# Shaping a nanobody interface against a cupin domain

The target is a cupin domain-containing protein, a member of a family known for its small β-barrel fold. The site considered here spans strands and adjoining loops rich in proline, alanine and glycine.

Target sequence: MHITRLADAKPFDPPGHRGVGPVRLQGGETAPTEGITVALSHYLPGGQAEMAPQPAETVYVVVAGELVVISEGTEETLRLYDSAHFTAGTLRQVTNRTQLPASILVIRPTGG

Starting nanobody sequence: EVQLVESGGGLVQAGGSLRLSCVASGITSKLYYMAWYRQPPGNERDWVATISDKKTTYADSVKGRFTVSRDNAKNTLYLQMNSLEPEDTATYYCWDYDYEIWGQGTLVTVSS

Predicted starting complex, target first:
């Protein structure tokens, strides 16, 4: 069992994000995993992940607030505990259109 | 410490070709999910291409002209750039999704 305490979770700077503060919960160098990675991404009001492909199969789970996801010509609002699945290479955009912070878990397979 | 180092940039005439390399050092596992980005002078970083285990994806502006590939034995990501245009002038960066790091960039200048 490996526990990452939130206070020790490392922030990172992914391409194409503004007003978004992601932290690594499981995976990467400090919390290596065999096949699953988990990030927690916090979106400020107006925060956005630009339209970009998912590098791998990806699941989002909303854990606070709500976020708008645009993918494959469809726009959906995801609220607490709603989830979305994306195949590898699927383009998506994510926006917090509210005046409150929003947060998602981002779950992906690891490369190693 | 994991590091990414790009090389192969330079001055090339329009219609020409270049191959960029991104060498990873200090890694303890394979490279799986990687991307090329570019930053034109005075602009933000734009997505160019992504490679995963099963799929490559390209921005519309480079599709058919650029090819991303990798050599896992050498821990190296490549970008083959053909039919270069002056609009391809930028600093090119590699990004690793698992280690969450950028390279330092390599400058490509395409002259008319």
């Amino acid at each position: 069992m490996h526990i990452t305490r939130l206070a020790d979770a490392k922030p990172f700077d992914p391409p194409g994000h503004r007003g978004v503060g992601p932290v690594r919960l499981q995976g990467g160098e400090t919390a290596p995993t065999e096949g699953i990675t988990v990030a927690l991404s916090h979106y400020l009001p107006g925060g956005q992940a630009e339209m970009a492909p998912q590098p791998a199969e990806t699941v989002y789970v909303v854990v606070a607030g709500e976020l708008v996801v645009i993918s494959e010509g469809t726009e959906e609002t995801l609220r607490l505990y709603d989830s979305a699945h994306f195949t590898a290479g699927t383009l998506r955009q994510v926006t917090n259109r509210t005046q409150l912070p929003a947060s998602i878990l981002v779950i992906r397979p690891t490369g190693g | 410490e994991v590091q990414l180092v790009e090389s192969g940039g330079g001055l090339v005439q329009a219609g020409g070709s270049l191959r960029l390399s991104c060498v990873a050092s200090g890694i303890t596992s394979k490279l799986y999910y990687m991307a090329w980005y570019r930053q034109p002078p005075g602009n933000e970083r734009d997505w160019v291409a992504t490679i995963s285990d099963k799929k490559t994806t390209y921005a519309d502006s480079v599709k058919g002209r650029f090819t991303v590939s990798r050599d896992n034995a050498k821990n190296t990501l490549y970008l083959q750039m053909n039919s270069l245009e002056p609009e391809d002038t930028a600093t090119y960066y590699c990004w690793d999704y698992d280690y969450e790091i950028w390279g330092q960039g390599t400058l490509v200048t395409v002259s008319s």

Residues are numbered sequentially along each chain, not by an antibody scheme, and all swaps are in the binder. Every structure and binding effect described here is computed rather than measured.

## The binder's CDR3 loop

The first variant swaps E to D at position 100, and predicted binding is reduced. The side chain shortens but keeps its charge. Neither this variant nor the starting design is placed reliably on the target, so contacts cannot explain the result.

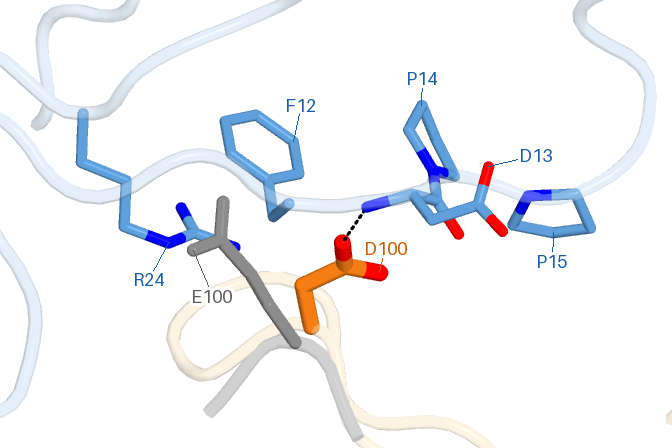
E to D at position 100 near target P15 and R24, with the old side chain gray, the new one orange and target residues blue. In every panel, a dashed line is a polar contact in that particular model; the text follows the consensus of the predictions, so the two can differ.

Swapping E to Q at position 100 is also disfavored by the calculation. Glutamine keeps the length and removes the charge, but the binder's placement remains uncertain.

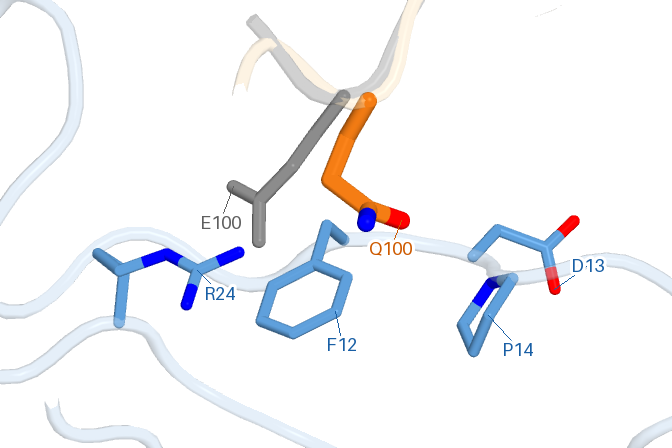
E to Q at position 100, with target F12, D13, P14 and R24.

With D to I at position 98, predicted binding is essentially unchanged. A branched hydrocarbon replaces an acid without settling the binder on the target, and the swap is not kept.

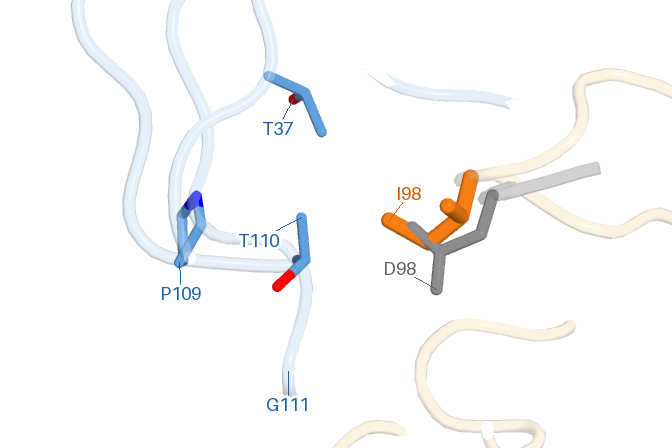
D to I at position 98, with target P109, T110 and G111.

## Across the three binding loops

The next variant combines S to L at position 52 and K to L at position 55, both in CDR2, with Y to M at position 97 in CDR3. It is a poorer predicted binder. CDR2 becomes more hydrophobic and CDR3 loses a ring, but these effects cannot be separated, and there is no dependable complex to inspect.

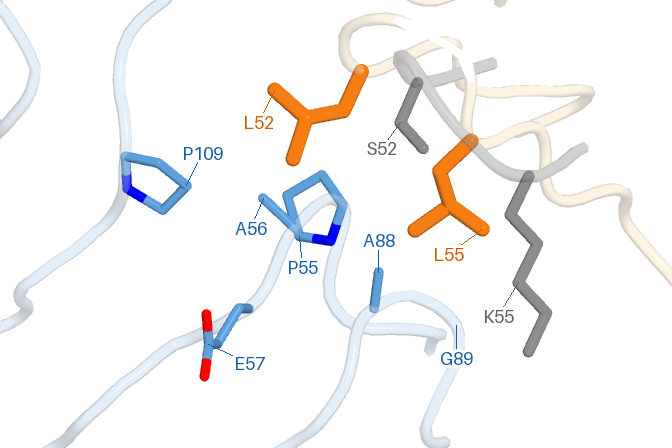
S to L at position 52 and K to L at position 55, with target P55, A56, A88 and G89.

Two CDR1 swaps, S to P at position 29 and Y to R at position 32, together with Y to H at position 97, weaken predicted binding. Proline restricts the backbone and arginine adds charge, though the unresolved placement leaves the cause open.

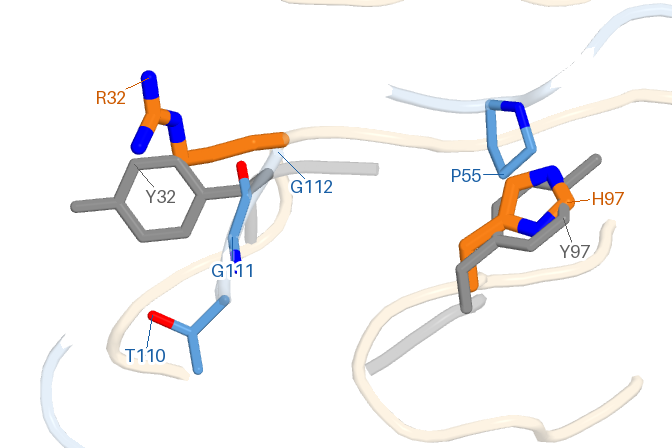
Y to R at position 32 and Y to H at position 97, with target P55, T110, G111 and G112.

Combining S to N at position 29, T to S at position 57 in CDR2 and Y to S at position 97 is predicted to be damaging. Again there are no trustworthy contacts. These three combinations all remove binder Y97, which suggests, without proving, that it matters.

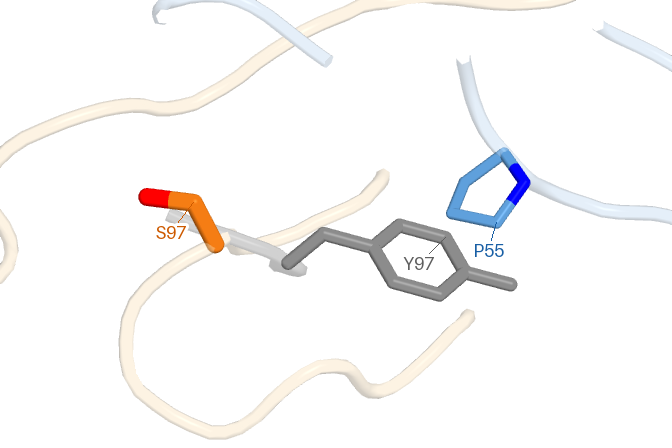
Y to S at position 97, with target P55.

On its own, Y to L at position 33 in CDR1 reduces predicted binding. Leucine lacks the ring and hydroxyl, but the uncertain geometry cannot show whether either is missed. The starting sequence remains the best design so far.

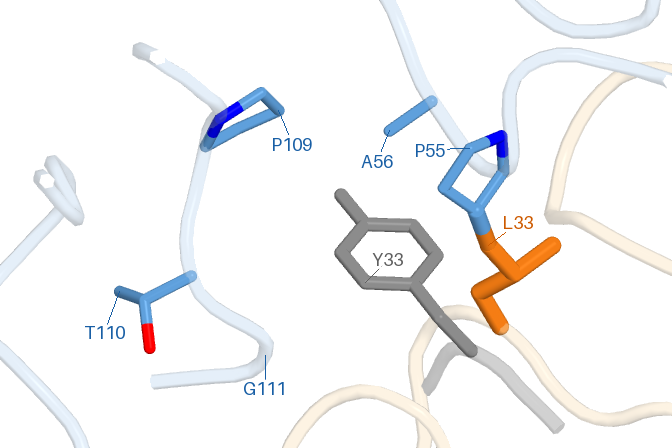
Y to L at position 33, with target P55, A56 and P109.

## CDR1, CDR2 and the surface around target P55

Swapping T to W at position 50 in CDR2 makes predicted binding far stronger. The binder now takes a well-defined position, with its W50 lying against target P53, P55, A88 and G89 and hydrogen bonding to the backbone of P55. The indole plausibly suits this patch because its broad face can cover prolines and small residues while its NH reaches a carbonyl. This becomes the best design so far.

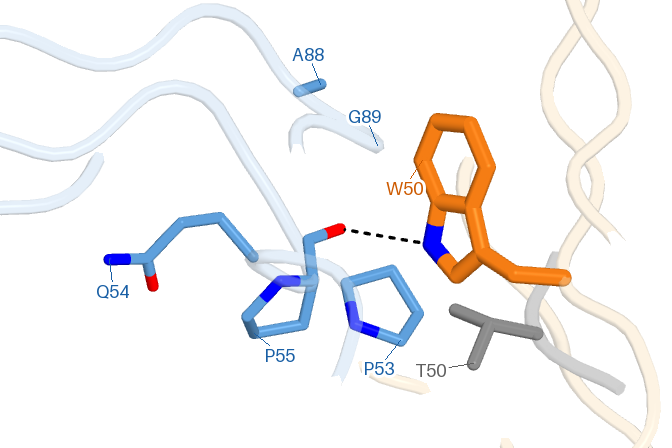
T to W at position 50, with target P53, P55, A88 and G89.

On that background, Y to R at position 33 is predicted to be tolerated, with no clear gain. Binder Y33 rests on target P55, A56 and A88, whereas arginine retains only A56. New packing between binder D98 and target G111 may offset the loss. The swap is not kept.

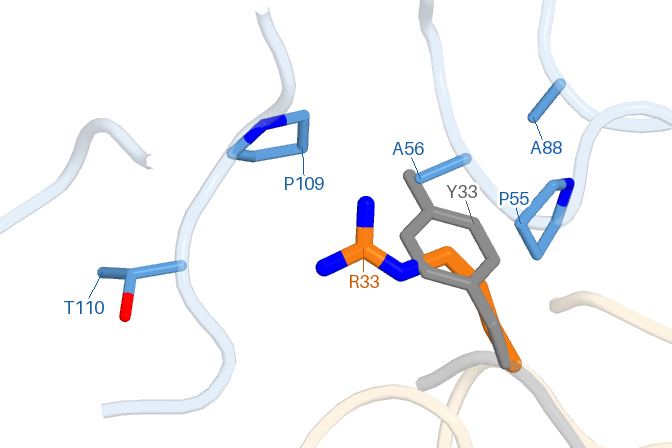
Y to R at position 33, with target P55, A56 and A88.

Pairing Y to V at position 32 with D to Y at position 98 leaves predicted binding about the same. Binder Y32 lies against target G111 and G112, while valine only grazes G111. At binder position 98, a hydrogen bond to the backbone of target G111 gives way to packing on T110, G111 and G112. One ring may simply stand in for the other along the target's tail. Neither swap is carried forward.

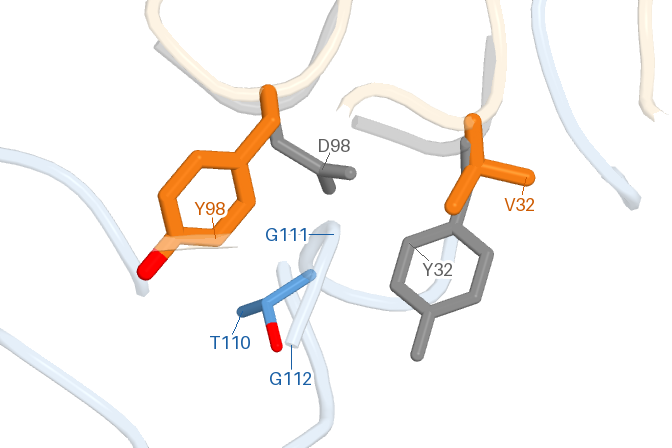
D to Y at position 98 and Y to V at position 32, with target T110, G111 and G112.

A variant with Y to K at position 32, S to G at position 52 and T to V at position 57 is strongly favored by the calculation. Binder K32 gives up the tyrosine's contacts with target G111 and G112, although binder D98 now packs against G111. Position 52 makes no lasting target contact before or after.

Binder V57 loses threonine's hydrogen bond to the backbone of target G89, but sits against both G89 and L91. A methyl in place of a hydroxyl may suit this nonpolar spot, though no single swap can be credited. All three enter the best design so far.

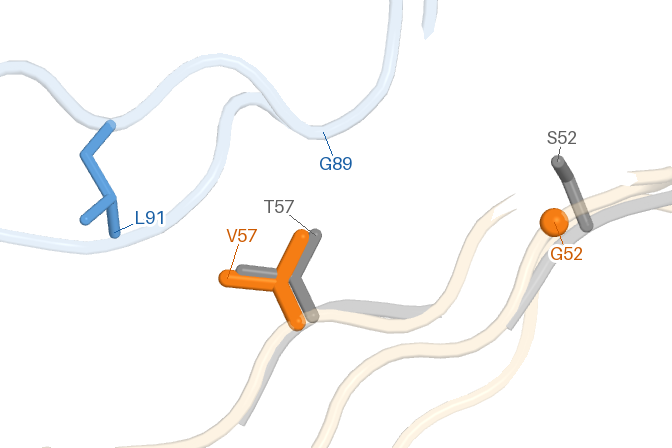
T to V at position 57 and S to G at position 52, with target G89 and L91.

With T to V at position 28 and Y to N at position 33, both in CDR1, predicted binding is greatly reduced. Position 28 has no persistent target contact in either form. Binder N33 touches target P55 and hydrogen bonds to its backbone, but no longer reaches A56 or A88. Binder W47 and W50 lose their hydrogen bonds to the backbone of target M51 and P55, respectively, and binder W95 moves from target P55 to P15. This wider disturbance may account for the loss.

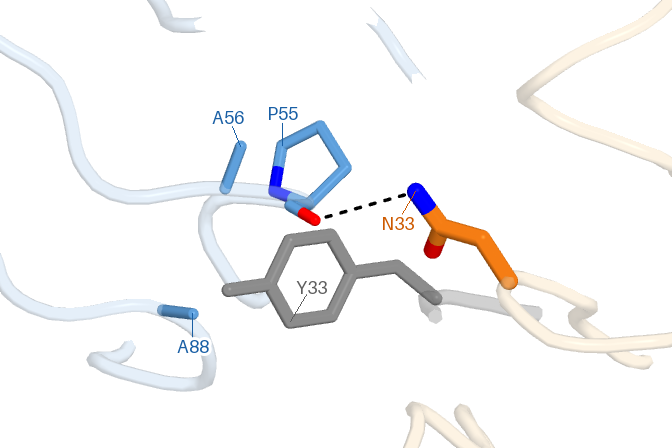
Y to N at position 33, with target P55, A56 and A88.

## The region between target P55 and the C-terminal tail

Swapping Y to V at position 97 gives a poorer predicted binder. Binder Y97 spans target P55, A56 and R108 and hydrogen bonds to the backbone of P109, whereas valine reaches only P55. Binder Y33 and W50 also lose their packing on that proline, suggesting that Y97 helps seat its neighbours.

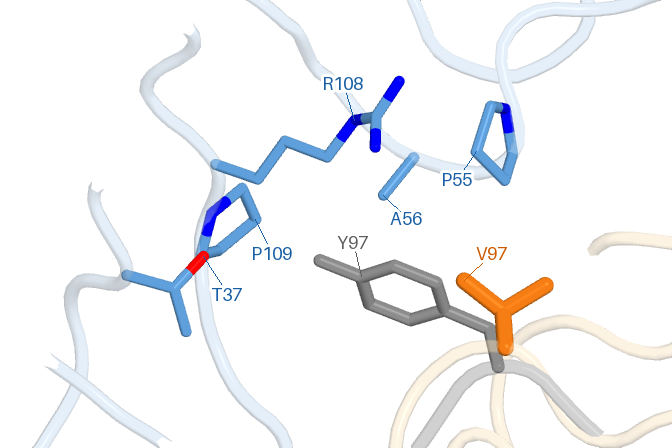
Y to V at position 97, with target P55, A56, R108 and P109.

The combination of W to T at position 50 and Y to F at position 97 is disfavored by the calculation. Binder T50 still meets target P53 and P55, but loses A88, G89 and the hydrogen bond. Binder F97 keeps target P55 and forms a backbone hydrogen bond with R108, but lacks the bond to P109.

The whole binder shifts: its K32 and Y33 meet the target's tail, its W47 loses the bond to target M51, and its D46 moves away from the like-charged target E50. The cost cannot be divided between the swaps, and neither is kept.

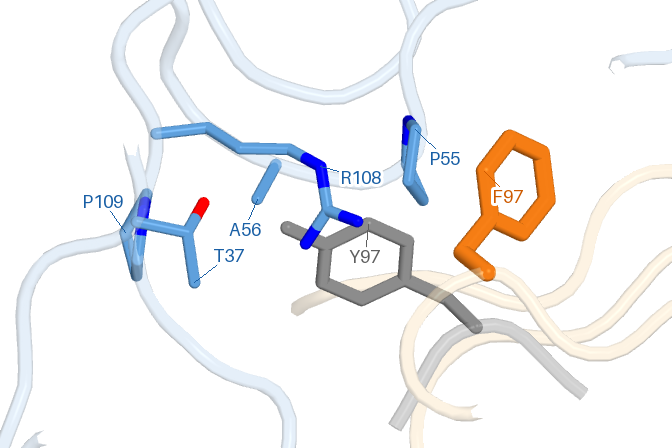
Y to F at position 97, with target P55, A56, R108 and P109.

When Y to R at position 33 accompanies E to D at position 100, predicted binding is improved. Binder R33 again keeps target A56 while losing P55 and A88. Binder E100 forms a salt bridge with target R24, whereas D100 has no stable target partner. These losses do not explain the gain. Neither swap helped alone on earlier backgrounds, so the pairing or the surrounding sequence may matter. Both join the best design so far.

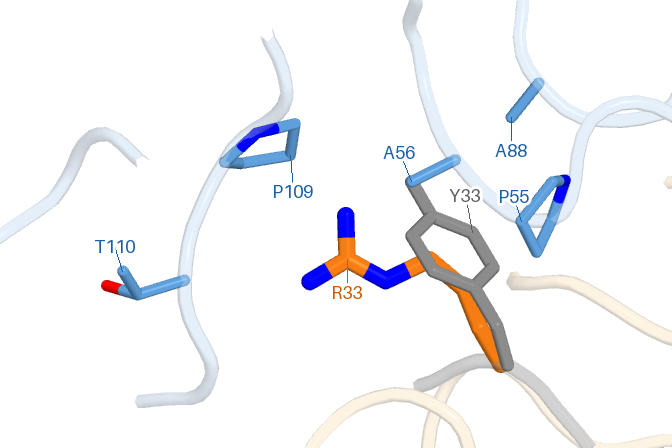
Y to R at position 33, with target P55, A56, A88 and P109.

Swapping Y to L at position 97 is predicted to be highly damaging. Leucine holds only target P55, losing A56, R108 and the bond to P109. Binder V57 also parts from target L91, and binder D98 from target G111. Binder K32, R33 and K55 gain hydrogen bonds to the target backbone, but these apparently cannot replace what is lost. Like valine, leucine lacks tyrosine's reach and polar tip.

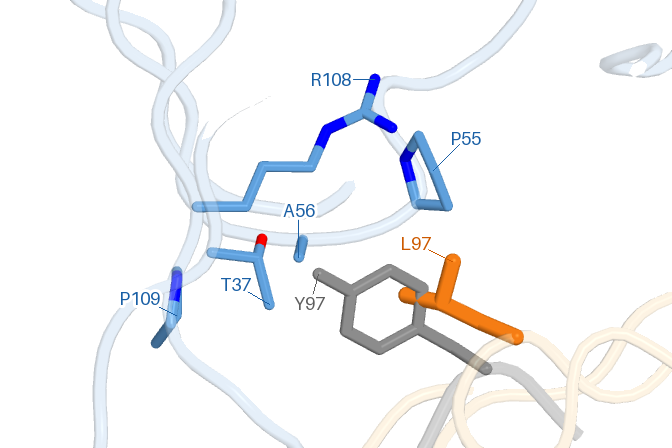
Y to L at position 97, with target P55, A56, R108 and P109.

With V to I at position 57, Y to R at position 97 and D to N at position 98, predicted binding is far weaker. The replaced residues engage a stretch including target L91, P55 and G111, and the variant can no longer be placed reliably. Losing binder Y97 is a plausible cause, given the single swaps there, but the other changes may contribute.

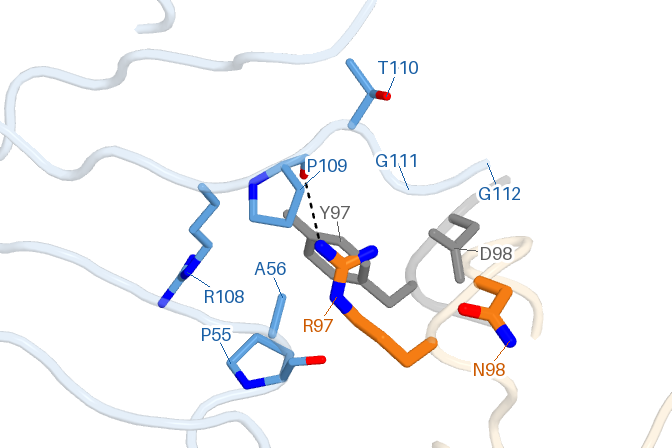
Y to R at position 97 and D to N at position 98, with target P55, R108, P109 and G111.

## The interface as a whole

The best design overall is the one formed by adding R33 and D100 to the binder already carrying K32, W50, G52 and V57. Its modelled interface is well defined, and its predicted binding is far stronger than that of the start.

Final sequence: EVQLVESGGGLVQAGGSLRLSCVASGITSKLKRMAWYRQPPGNERDWVAWIGDKKTVYADSVKGRFTVSRDNAKNTLYLQMNSLEPEDTATYYCWDYDYDIWGQGTLVTVSS

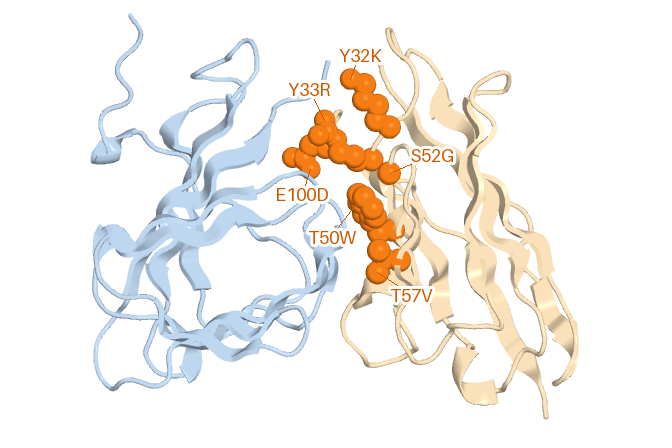
The final complex, with the target pale blue, the binder pale orange and side chains that differ from the start as orange spheres.

The predictions favor aromatic side chains that cover the surface around target P55 while hydrogen bonding to exposed backbone. Tryptophan at binder position 50 and tyrosine at position 97 have the clearest support. In the binder's framework, W47 follows the same pattern along target M51 to P53, and Y37 and W102 cover target P15, although none of these is tested by a swap.

A small nonpolar residue at binder position 57 appears to suit target G89 and L91, but valine is favored only as part of a group with K32 and G52. Likewise, binder R33 and D100 are favored as a pair on this background. The predictions argue against aliphatic replacements for binder Y97, and suggest caution with leucine or asparagine at position 33 and with any swap that draws binder W50 or Y97 away from the target backbone.